The binder covers a patch of a peptidase C51 domain-containing protein from Branchiibius, where a helix bearing a tyrosine meets several loops with acidic, polar and aromatic side chains.

Target sequence: MSRRSLLAVGLAATALLAGCSDTPTASQTFPALPTASTSATQLRVVTVAREQFEHPQSATTYSQGVDEAWCADFVSWVMKTAGTPLRNPNSGGWRIPGVYTLQDYFTKAGRFHRGGSAYRPAIGDVVMYDAPNRWGNHTNLVVSTSGDSFTTVGGNQPGGITVTTQNVTDAGILGYGSLPRS

The starting design is a 69-residue minibinder that makes most of its contacts through its opening loop and first helix.

Starting sequence: QERYPYAMDLNPANDDLLARFRHLRARGLSITSPSPAARRLRRLLRAAGVDVSSDKAVLRQLKRRQRQQ

Modelled complex:
Amino acid sequence: MSRRSLLAVGLAATALLAGCSDTPTASQTFPALPTASTSATQLRVVTVAREQFEHPQSATTYSQGVDEAWCADFVSWVMKTAGTPLRNPNSGGWRIPGVYTLQDYFTKAGRFHRGGSAYRPAIGDVVMYDAPNRWGNHTNLVVSTSGDSFTTVGGNQPGGITVTTQNVTDAGILGYGSLPRS
Amino acid sequence: QERYPYAMDLNPANDDLLARFRHLRARGLSITSPSPAARRLRRLLRAAGVDVSSDKAVLRQLKRRQRQQ
């Protein structure tokens, strides 16, 4: 009695994970670098941010060794490395370690644009959030835009340095810090 | 429901605590106000060992810490 092989009918069991996350969903890819209509400074900022997304460093690299929340340290580090350093109003140095201090910097520089205004985010903008935004008190960098949507890269996000998409109509956007004109 | 999953609400730098306090006061609030913004800041300040009993106590302590950095 020969036994015939039964074809295994594989049922792909799709396990639906019953979980909700309040954080924005991370993209697995960085947006294509812009080729036209983008300033040299915007391109340098995006290029540095992409390098950190692809080759992330430790949090203490961005914070200069301080054990602290590092989303603003990451933004500061990218701007410094891109050749357009921020200036901490308290220390005078390039590292601004927090969101309210970023807001103070951009306001004094004349480059703070309130969330919910007619201002449209641009590549290289620093976005600043607070409650009730899904991020809470947080900051990240604009690396692409499409209509009312904008895509950002940020540090101290779930997964470390990640790319996420937001909308200009999201609640709790404090505002946008623009690059200097060049 | 809003969530605050990130360490910025747990471990902020001193100069950002001072900036948050100044922003609170610019809105006409005090550290003792019952508002959500004041409650969040009191929580952060207490975790940093700051006395939150009055605006004067907060400002004095944060400015002292700033001078020592």
């Amino acid at each position: 009695m020969s036994r015939r092989s039964l074809l295994a009918v594989g049922l792909a069991a799709t396990a639906l994970l019953a979980g909700c996350s309040d954080t924005p969903t991370a993209s697995q890819t960085f947006p294509a670098l812009p080729t036209a209509s983008t300033s040299a400074t915007q391109l340098r900022v995006v290029t540095v941010a992409r390098e950190q997304f692809e080759h992330p460093q430790s949090a203490t690299t961005y914070s200069q060794g301080v054990d602290e929340a590092w989303c603003a340290d990451f933004v500061s580090w990218v701007m410094k490395t891109a050749g357009t350093p921020l200036r901490n109003p308290n220390s005078g140095g390039w590292r601004i370690p927090g969101v309210y201090t970023l807001q103070d910097y951009f306001t004094k520089a004349g480059r703070f644009h309130r969330g919910g205004s007619a201002y449209r985010p641009a590549i290289g903008d620093v976005v600043m959030y607070d409650a009730p935004n899904r991020w809470g008190n947080h900051t990240n960098l604009v690396v692409s835009t499409s209509g009312d949507s904008f895509t950002t890269v940020g540090g101290n996000q779930p997964g470390g340095i990640t790319v996420t998409t937001q909308n200009v109509t999201d609640a709790g956007i404090l505002g946008y810090g623009s690059l200097p004109r060049s | 429901q809003e969530r605050y999953p990130y360490a910025m609400d747990l471990n902020p730098a001193n100069d950002d605590l001072l900036a948050r306090f100044r922003h609170l006061r610019a809105r006409g609030l005090s550290i003792t106000s019952p508002s959500p913004a004041a409650r969040r800041l009191r929580r952060l300040l207490r975790a940093a060992g700051v006395d939150v009993s009055s605006d004067k106590a907060v400002l004095r302590q944060l400015k002292r810490r700033q001078r020592q950095q």

Every binding verdict here comes from scoring the interface of a predicted structure, so neither structures nor outcomes are measured. Each mutant makes one replacement in the parent sequence, meaning the best design so far, and is compared with it.

## Mutant 1: L10K

The binder's L10 lies in the opening loop, with no steady hold on the target. With lysine there, the design is expected to be a weaker binder. The prediction cannot place it reliably, and the contacts offer no explanation.

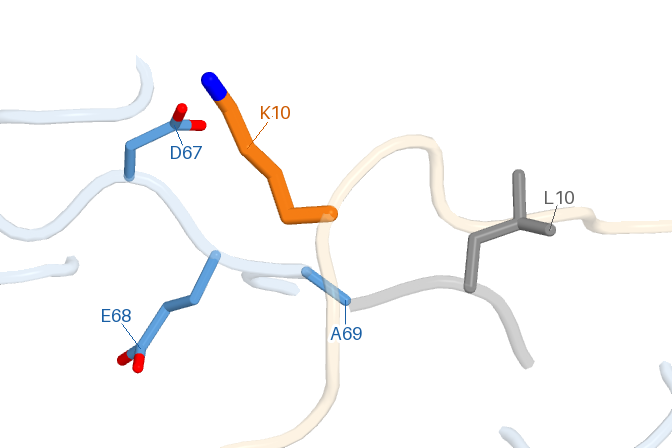
L10K overlaid on the parent's pose, with the old side chain in gray, the new one in orange and target residues D67, E68 and A69 in blue. Only one of the repeated predictions is pictured each time, with dashes for its possible hydrogen bonds; some don't hold up in repeat predictions, and the text doesn't count them.

## Mutant 2: D15I

In the binder's first helix, D15 hydrogen-bonds to target N88 and N90 and rests against N90 and P97. Isoleucine is expected to make a much weaker binder. No dependable pose emerges, plausibly because a hydrocarbon side chain cannot bond with the two asparagines.

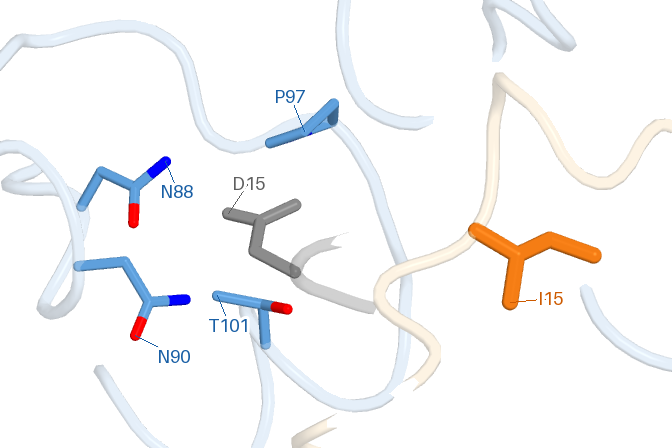
D15I overlaid on the parent's pose, with target N88, N90, P97 and T101.

## Mutant 3: A19G

This replacement removes the methyl group of binder A19, which touches target Y100 from the first helix. A weaker binder is expected, and its position is uncertain. Glycine may both sacrifice that contact and loosen the helix.

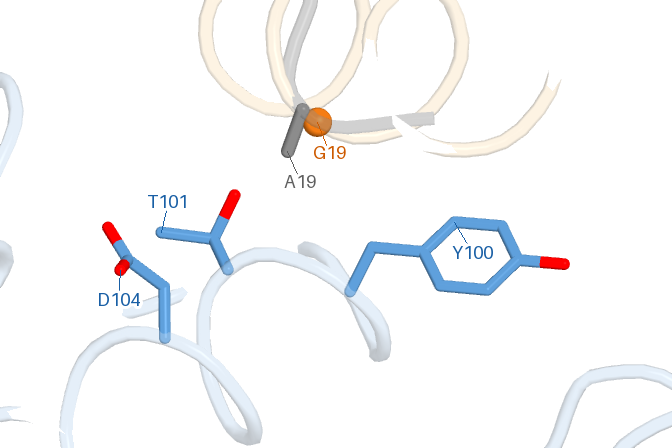
A19G beside target Y100, T101 and D104.

## Mutant 4: D16E

Binder D16, also in the first helix, lies against target G98 and Y100. It hydrogen-bonds to the backbone of V99, Y100 and T101, and to the T101 side chain. Lengthened to glutamate, it yields what is expected to be a much stronger binder, and D16E enters the parent sequence.

E16 keeps the same partners while the binder shifts, losing the bonds from its N11 to target D67 and A69, and the contact of its A13 with target P97. Exposed backbone NH groups at the start of a helix suit a carboxylate, and the extra methylene may let the binder reach them with less strain.

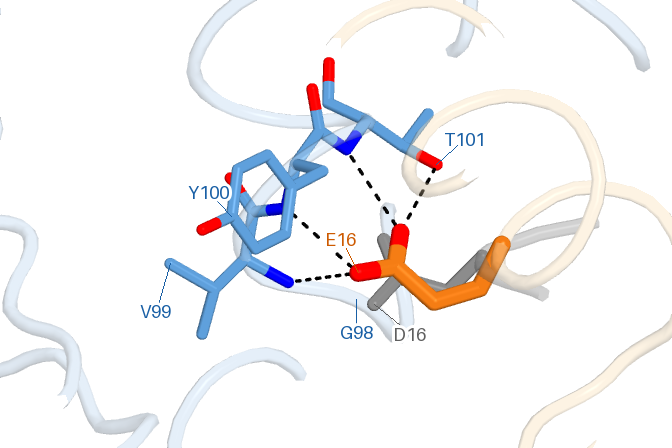
D16E with target G98, V99, Y100 and T101.

## Mutant 5: A19R

Arginine replaces the binder's small A19 against target Y100. This mutant is expected to bind far more weakly. R19 still touches Y100, but the binder adopts a different pose, suggesting that the parent's arrangement cannot accommodate a long, charged side chain here.

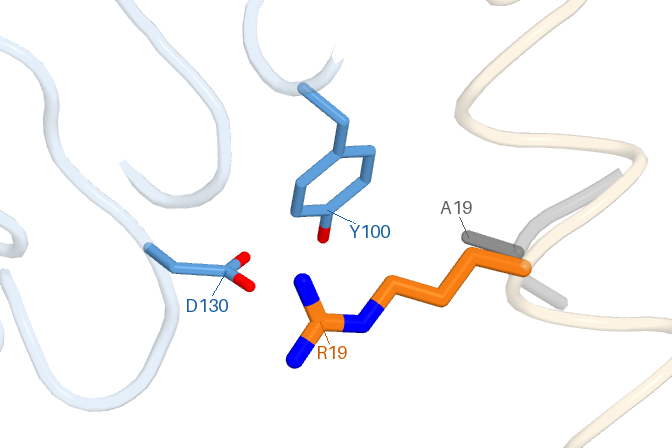
A19R with target Y100 and D130, the old binder overlaid on the new pose.

## Mutant 6: E16L

Leucine takes the place of binder E16, the hydrogen-bonding partner of target V99, Y100 and T101. The expected result is a much weaker binder, with no reliable placement. Leucine offers similar bulk but no side-chain hydrogen bonds, so filling the space is apparently not enough.

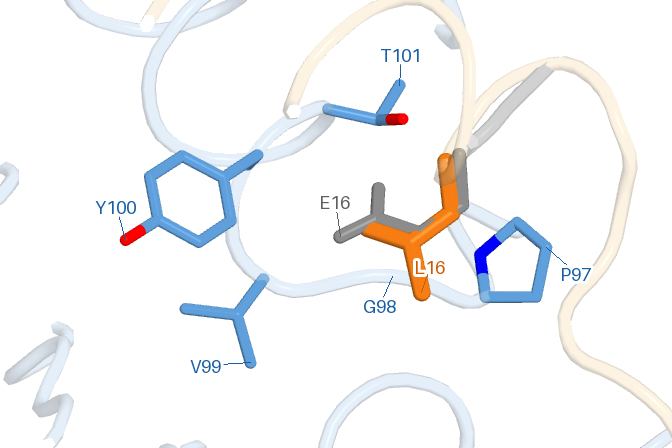
E16L overlaid on the parent's pose, with target residues P97 through T101.

## Mutant 7: R40M

R40 reaches from the binder's second helix to target A131. Swapping it for methionine is expected to weaken binding. M40 finds no lasting partner, although binder Y4 gains a contact with target P158. The lost charge may matter, since R40 pairs with target D130 in the starting design.

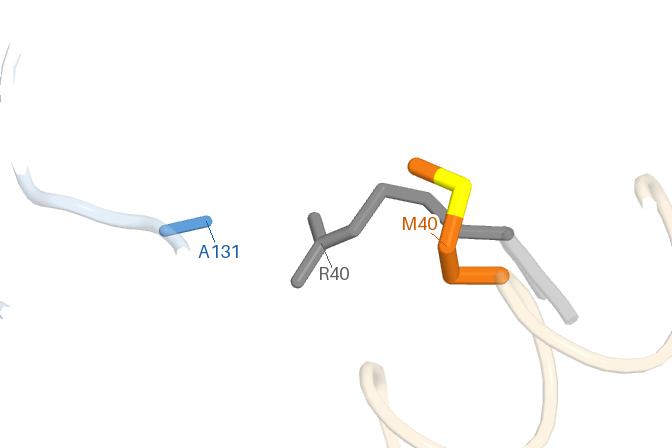
R40M near target A131.

## Mutant 8: E16S

Here binder E16, bonded to the start of the target helix, becomes a short, polar serine. The design is expected to be a far weaker binder.

S16 only grazes target N90, and the pose shifts. Binder N14 gains bonds to the backbone of target A69 and P97, while binder A19 leaves target Y100. Serine probably lacks the reach and charge to stand in for glutamate.

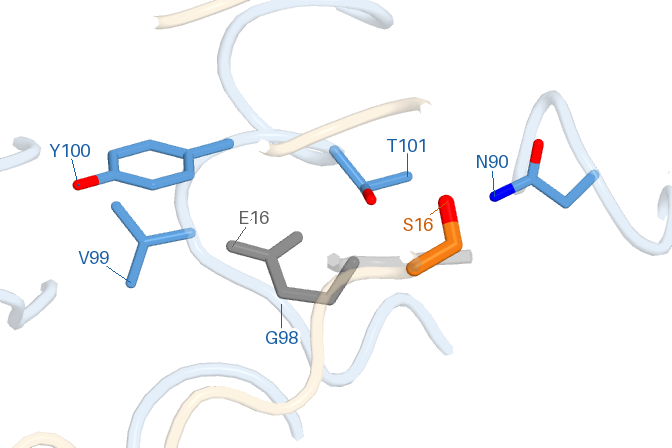
E16S with target N90 and G98 through T101.

## Mutant 9: M8S

In the binder's opening loop, M8 nestles against target A69, C71 and N137 and shares a backbone-to-backbone hydrogen bond with N137. Serine is expected to give a stronger binder, so M8S joins D16E in the parent sequence.

S8 gives up the packing but keeps the backbone bond, adding hydrogen bonds to both the backbone and side chain of N137. A small hydroxyl-bearing residue may suit this polar spot better than methionine.

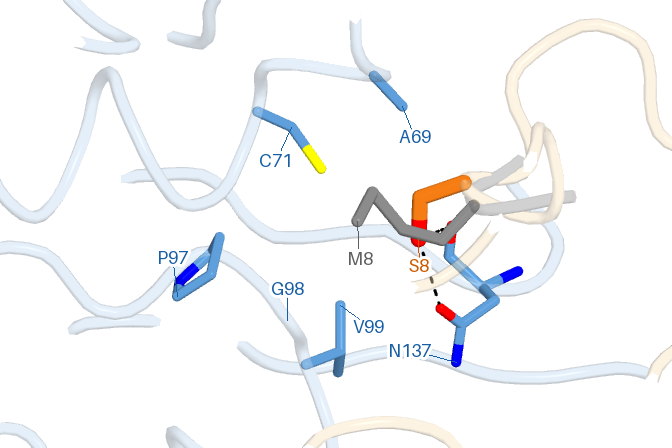
M8S among target residues including A69, C71 and N137.

## Mutant 10: Y4Q

The binder's Y4, early in the same loop, lies across target A131, P132, W135 and G136. With glutamine instead, much weaker binding is expected. Q4 makes no consistent contact, the pose moves, and binder S8 loses its bond to the side chain of target N137. The broad aromatic ring likely helps hold this end of the loop down.

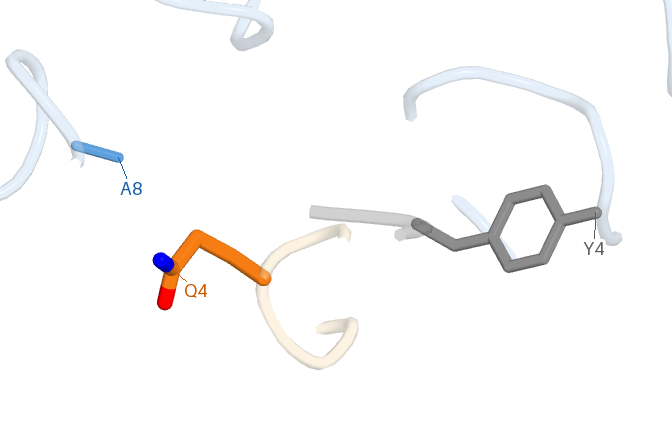
Y4Q with the target's A8, the old binder overlaid on the new pose.

## Mutant 11: Y6W

Binder Y6, a loop residue touching target W135 and P158, grows into tryptophan. Binding is expected to stay about the same, and the parent sequence keeps tyrosine.

W6 retains both partners, reaches target T23 and hydrogen-bonds to the W135 backbone. Binder S8 loses its bond to the target's N137 side chain, so gains and losses may cancel.

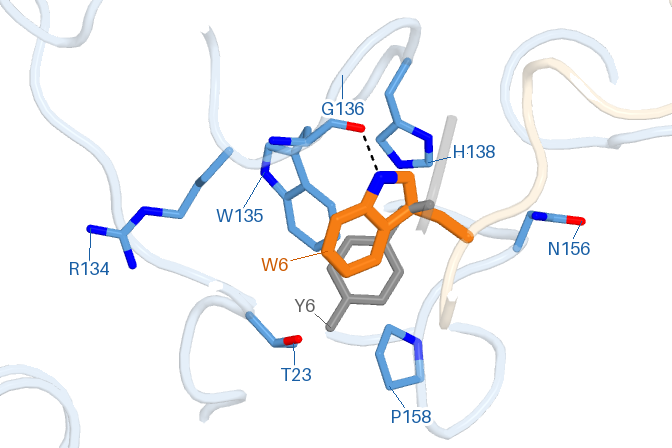
Y6W among target residues including T23, W135 and P158.

## Mutant 12: R20F

From the first helix, binder R20 leans on target Y100 and hydrogen-bonds to target N137. The phenylalanine version is expected to be a weaker binder. F20 still meets Y100, but the pose shifts, and both this position and binder S8 lose a bond to N137. An aromatic ring seems unable to make up for arginine's polar tip.

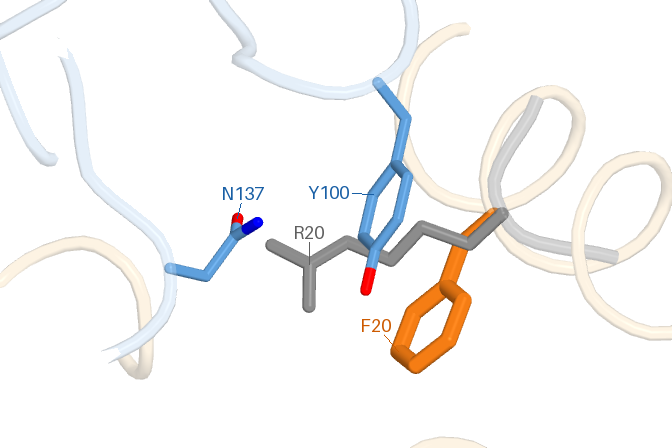
R20F with target Y100 and N137.

## Mutant 13: E16K

Lysine reverses the charge of binder E16, which bonds to the backbone of target V99, Y100 and T101. A far weaker binder is expected, and the prediction settles on no trustworthy pose. Lysine's ammonium group cannot accept bonds from backbone NH groups, which fits the inference that this site needs an acid.

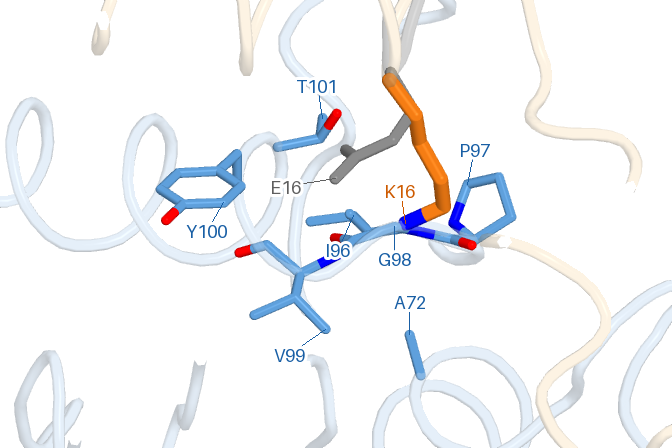
E16K overlaid on the parent's pose, with target residues including G98 through T101.

## Mutant 14: D15E

In the current parent sequence, binder D15 simply rests against target N90. Extending it to glutamate is expected to produce a weaker binder.

Yet E15 hydrogen-bonds to target N88 and N90 and touches P97, and binder N11 and A13 regain contacts too. Only the bond from binder S8 to the target's N137 side chain disappears, so the contacts do not readily explain the result.

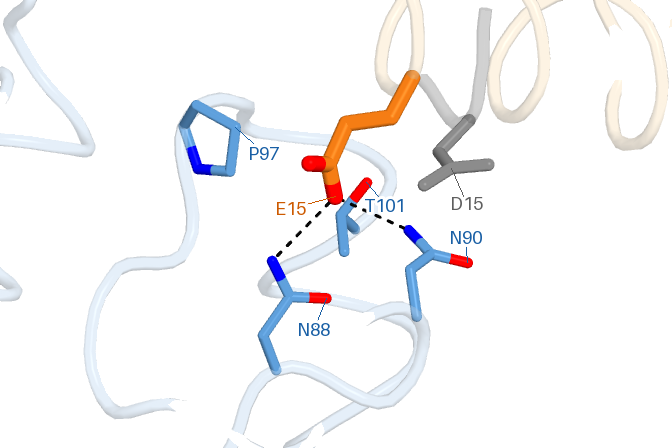
D15E with target N88, N90, P97 and T101.

## Mutant 15: L10K

Lysine is tried at binder position 10 again, now alongside M8S/D16E, where L10 just brushes target A69. This time the mutant is expected to be a stronger binder, and it becomes the parent sequence.

K10 forms a salt bridge with target D67, lies against E68 and A69, and makes a backbone-to-backbone bond with A69. Binder N11 also gains contact with E68, though binder S8 loses its bond to the target's N137 side chain. The same replacement is unfavorable in the starting design, so the intervening changes may have positioned the loop to use this acidic patch.

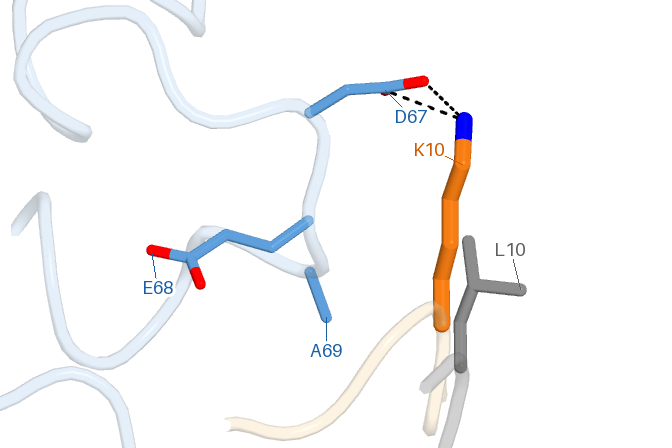
L10K with target D67, E68 and A69.

## Mutant 16: K10E

Glutamate replaces binder K10, the salt-bridge partner of target D67. Expected binding becomes much weaker. E10 holds no steady contact, probably because target D67 and E68 repel its negative charge.

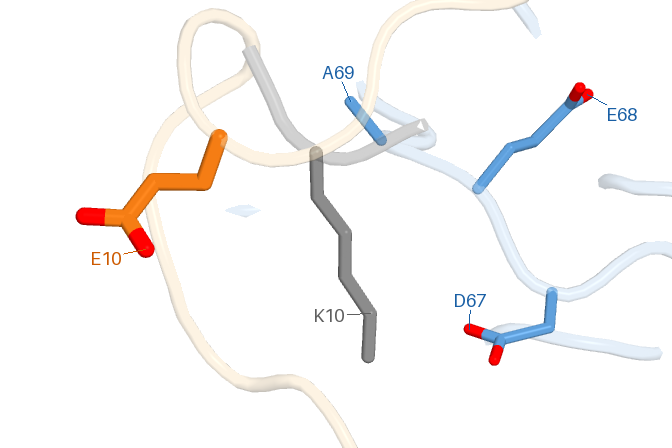
K10E with target D67, E68 and A69.

## Mutant 17: A7P

A7, in the binder's opening loop, only skims target W135 and N137. With proline, the design is expected to bind about as well as before, and the replacement is not kept. P7 lightly brushes target A69, suggesting that neither side chain contributes much.

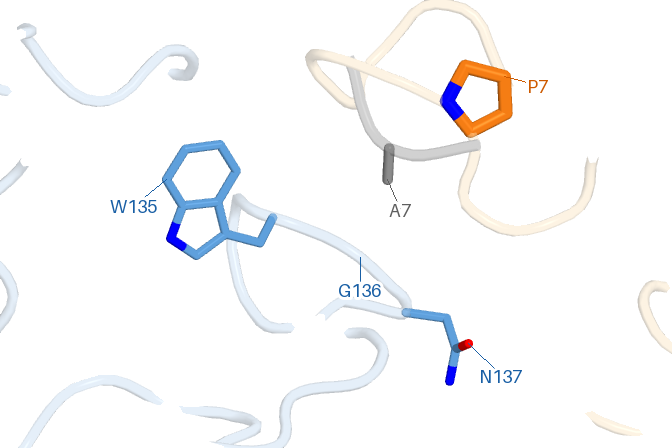
A7P near target W135, G136 and N137.

## The resulting design

The best design overall carries M8S/L10K/D16E. It is expected to be a much stronger binder than the starting design, and its interface is predicted with confidence.

Final sequence: QERYPYASDKNPANDELLARFRHLRARGLSITSPSPAARRLRRLLRAAGVDVSSDKAVLRQLKRRQRQQ

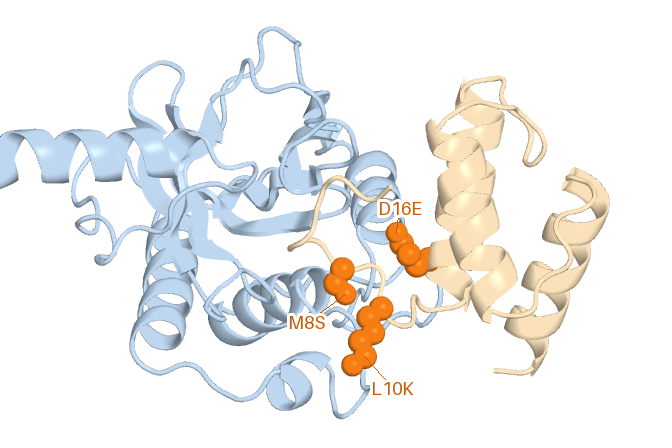
The whole final complex, with the target in pale blue, the binder in pale orange and the side chains that differ from the start as orange spheres.

## What this target wants

Above all, the predictions favor glutamate at binder position 16, bonded to the start of the target helix at V99, Y100 and T101. Aspartate reaches the same partners but fares far worse, and leucine, serine and lysine lose the interaction. Nearby, binder A19, R20 and H23 gather around target Y100. Alanine is preferred to glycine or arginine at 19, and arginine to phenylalanine at 20, while H23 is untested. At binder position 15, beside target N90, aspartate beats both isoleucine and glutamate.

In the binder's opening loop, the models favor tyrosine at 4, against the target loop around W135, and accept either tyrosine or tryptophan at 6. Serine is preferred to methionine at 8, although its bonds to target N137 do not all survive in the final design. Lysine at 10 complements target D67, a benefit seen only with M8S/D16E in place. In the second helix, arginine at 40 does better than methionine.

The predictions argue against placing an acid opposite target D67 and E68, removing the binder's acid at 16, crowding its position 19 or trading its ring at 4 for glutamine. They also caution against judging a replacement by added contacts alone, since extra hydrogen bonds can accompany unchanged or weaker predicted binding.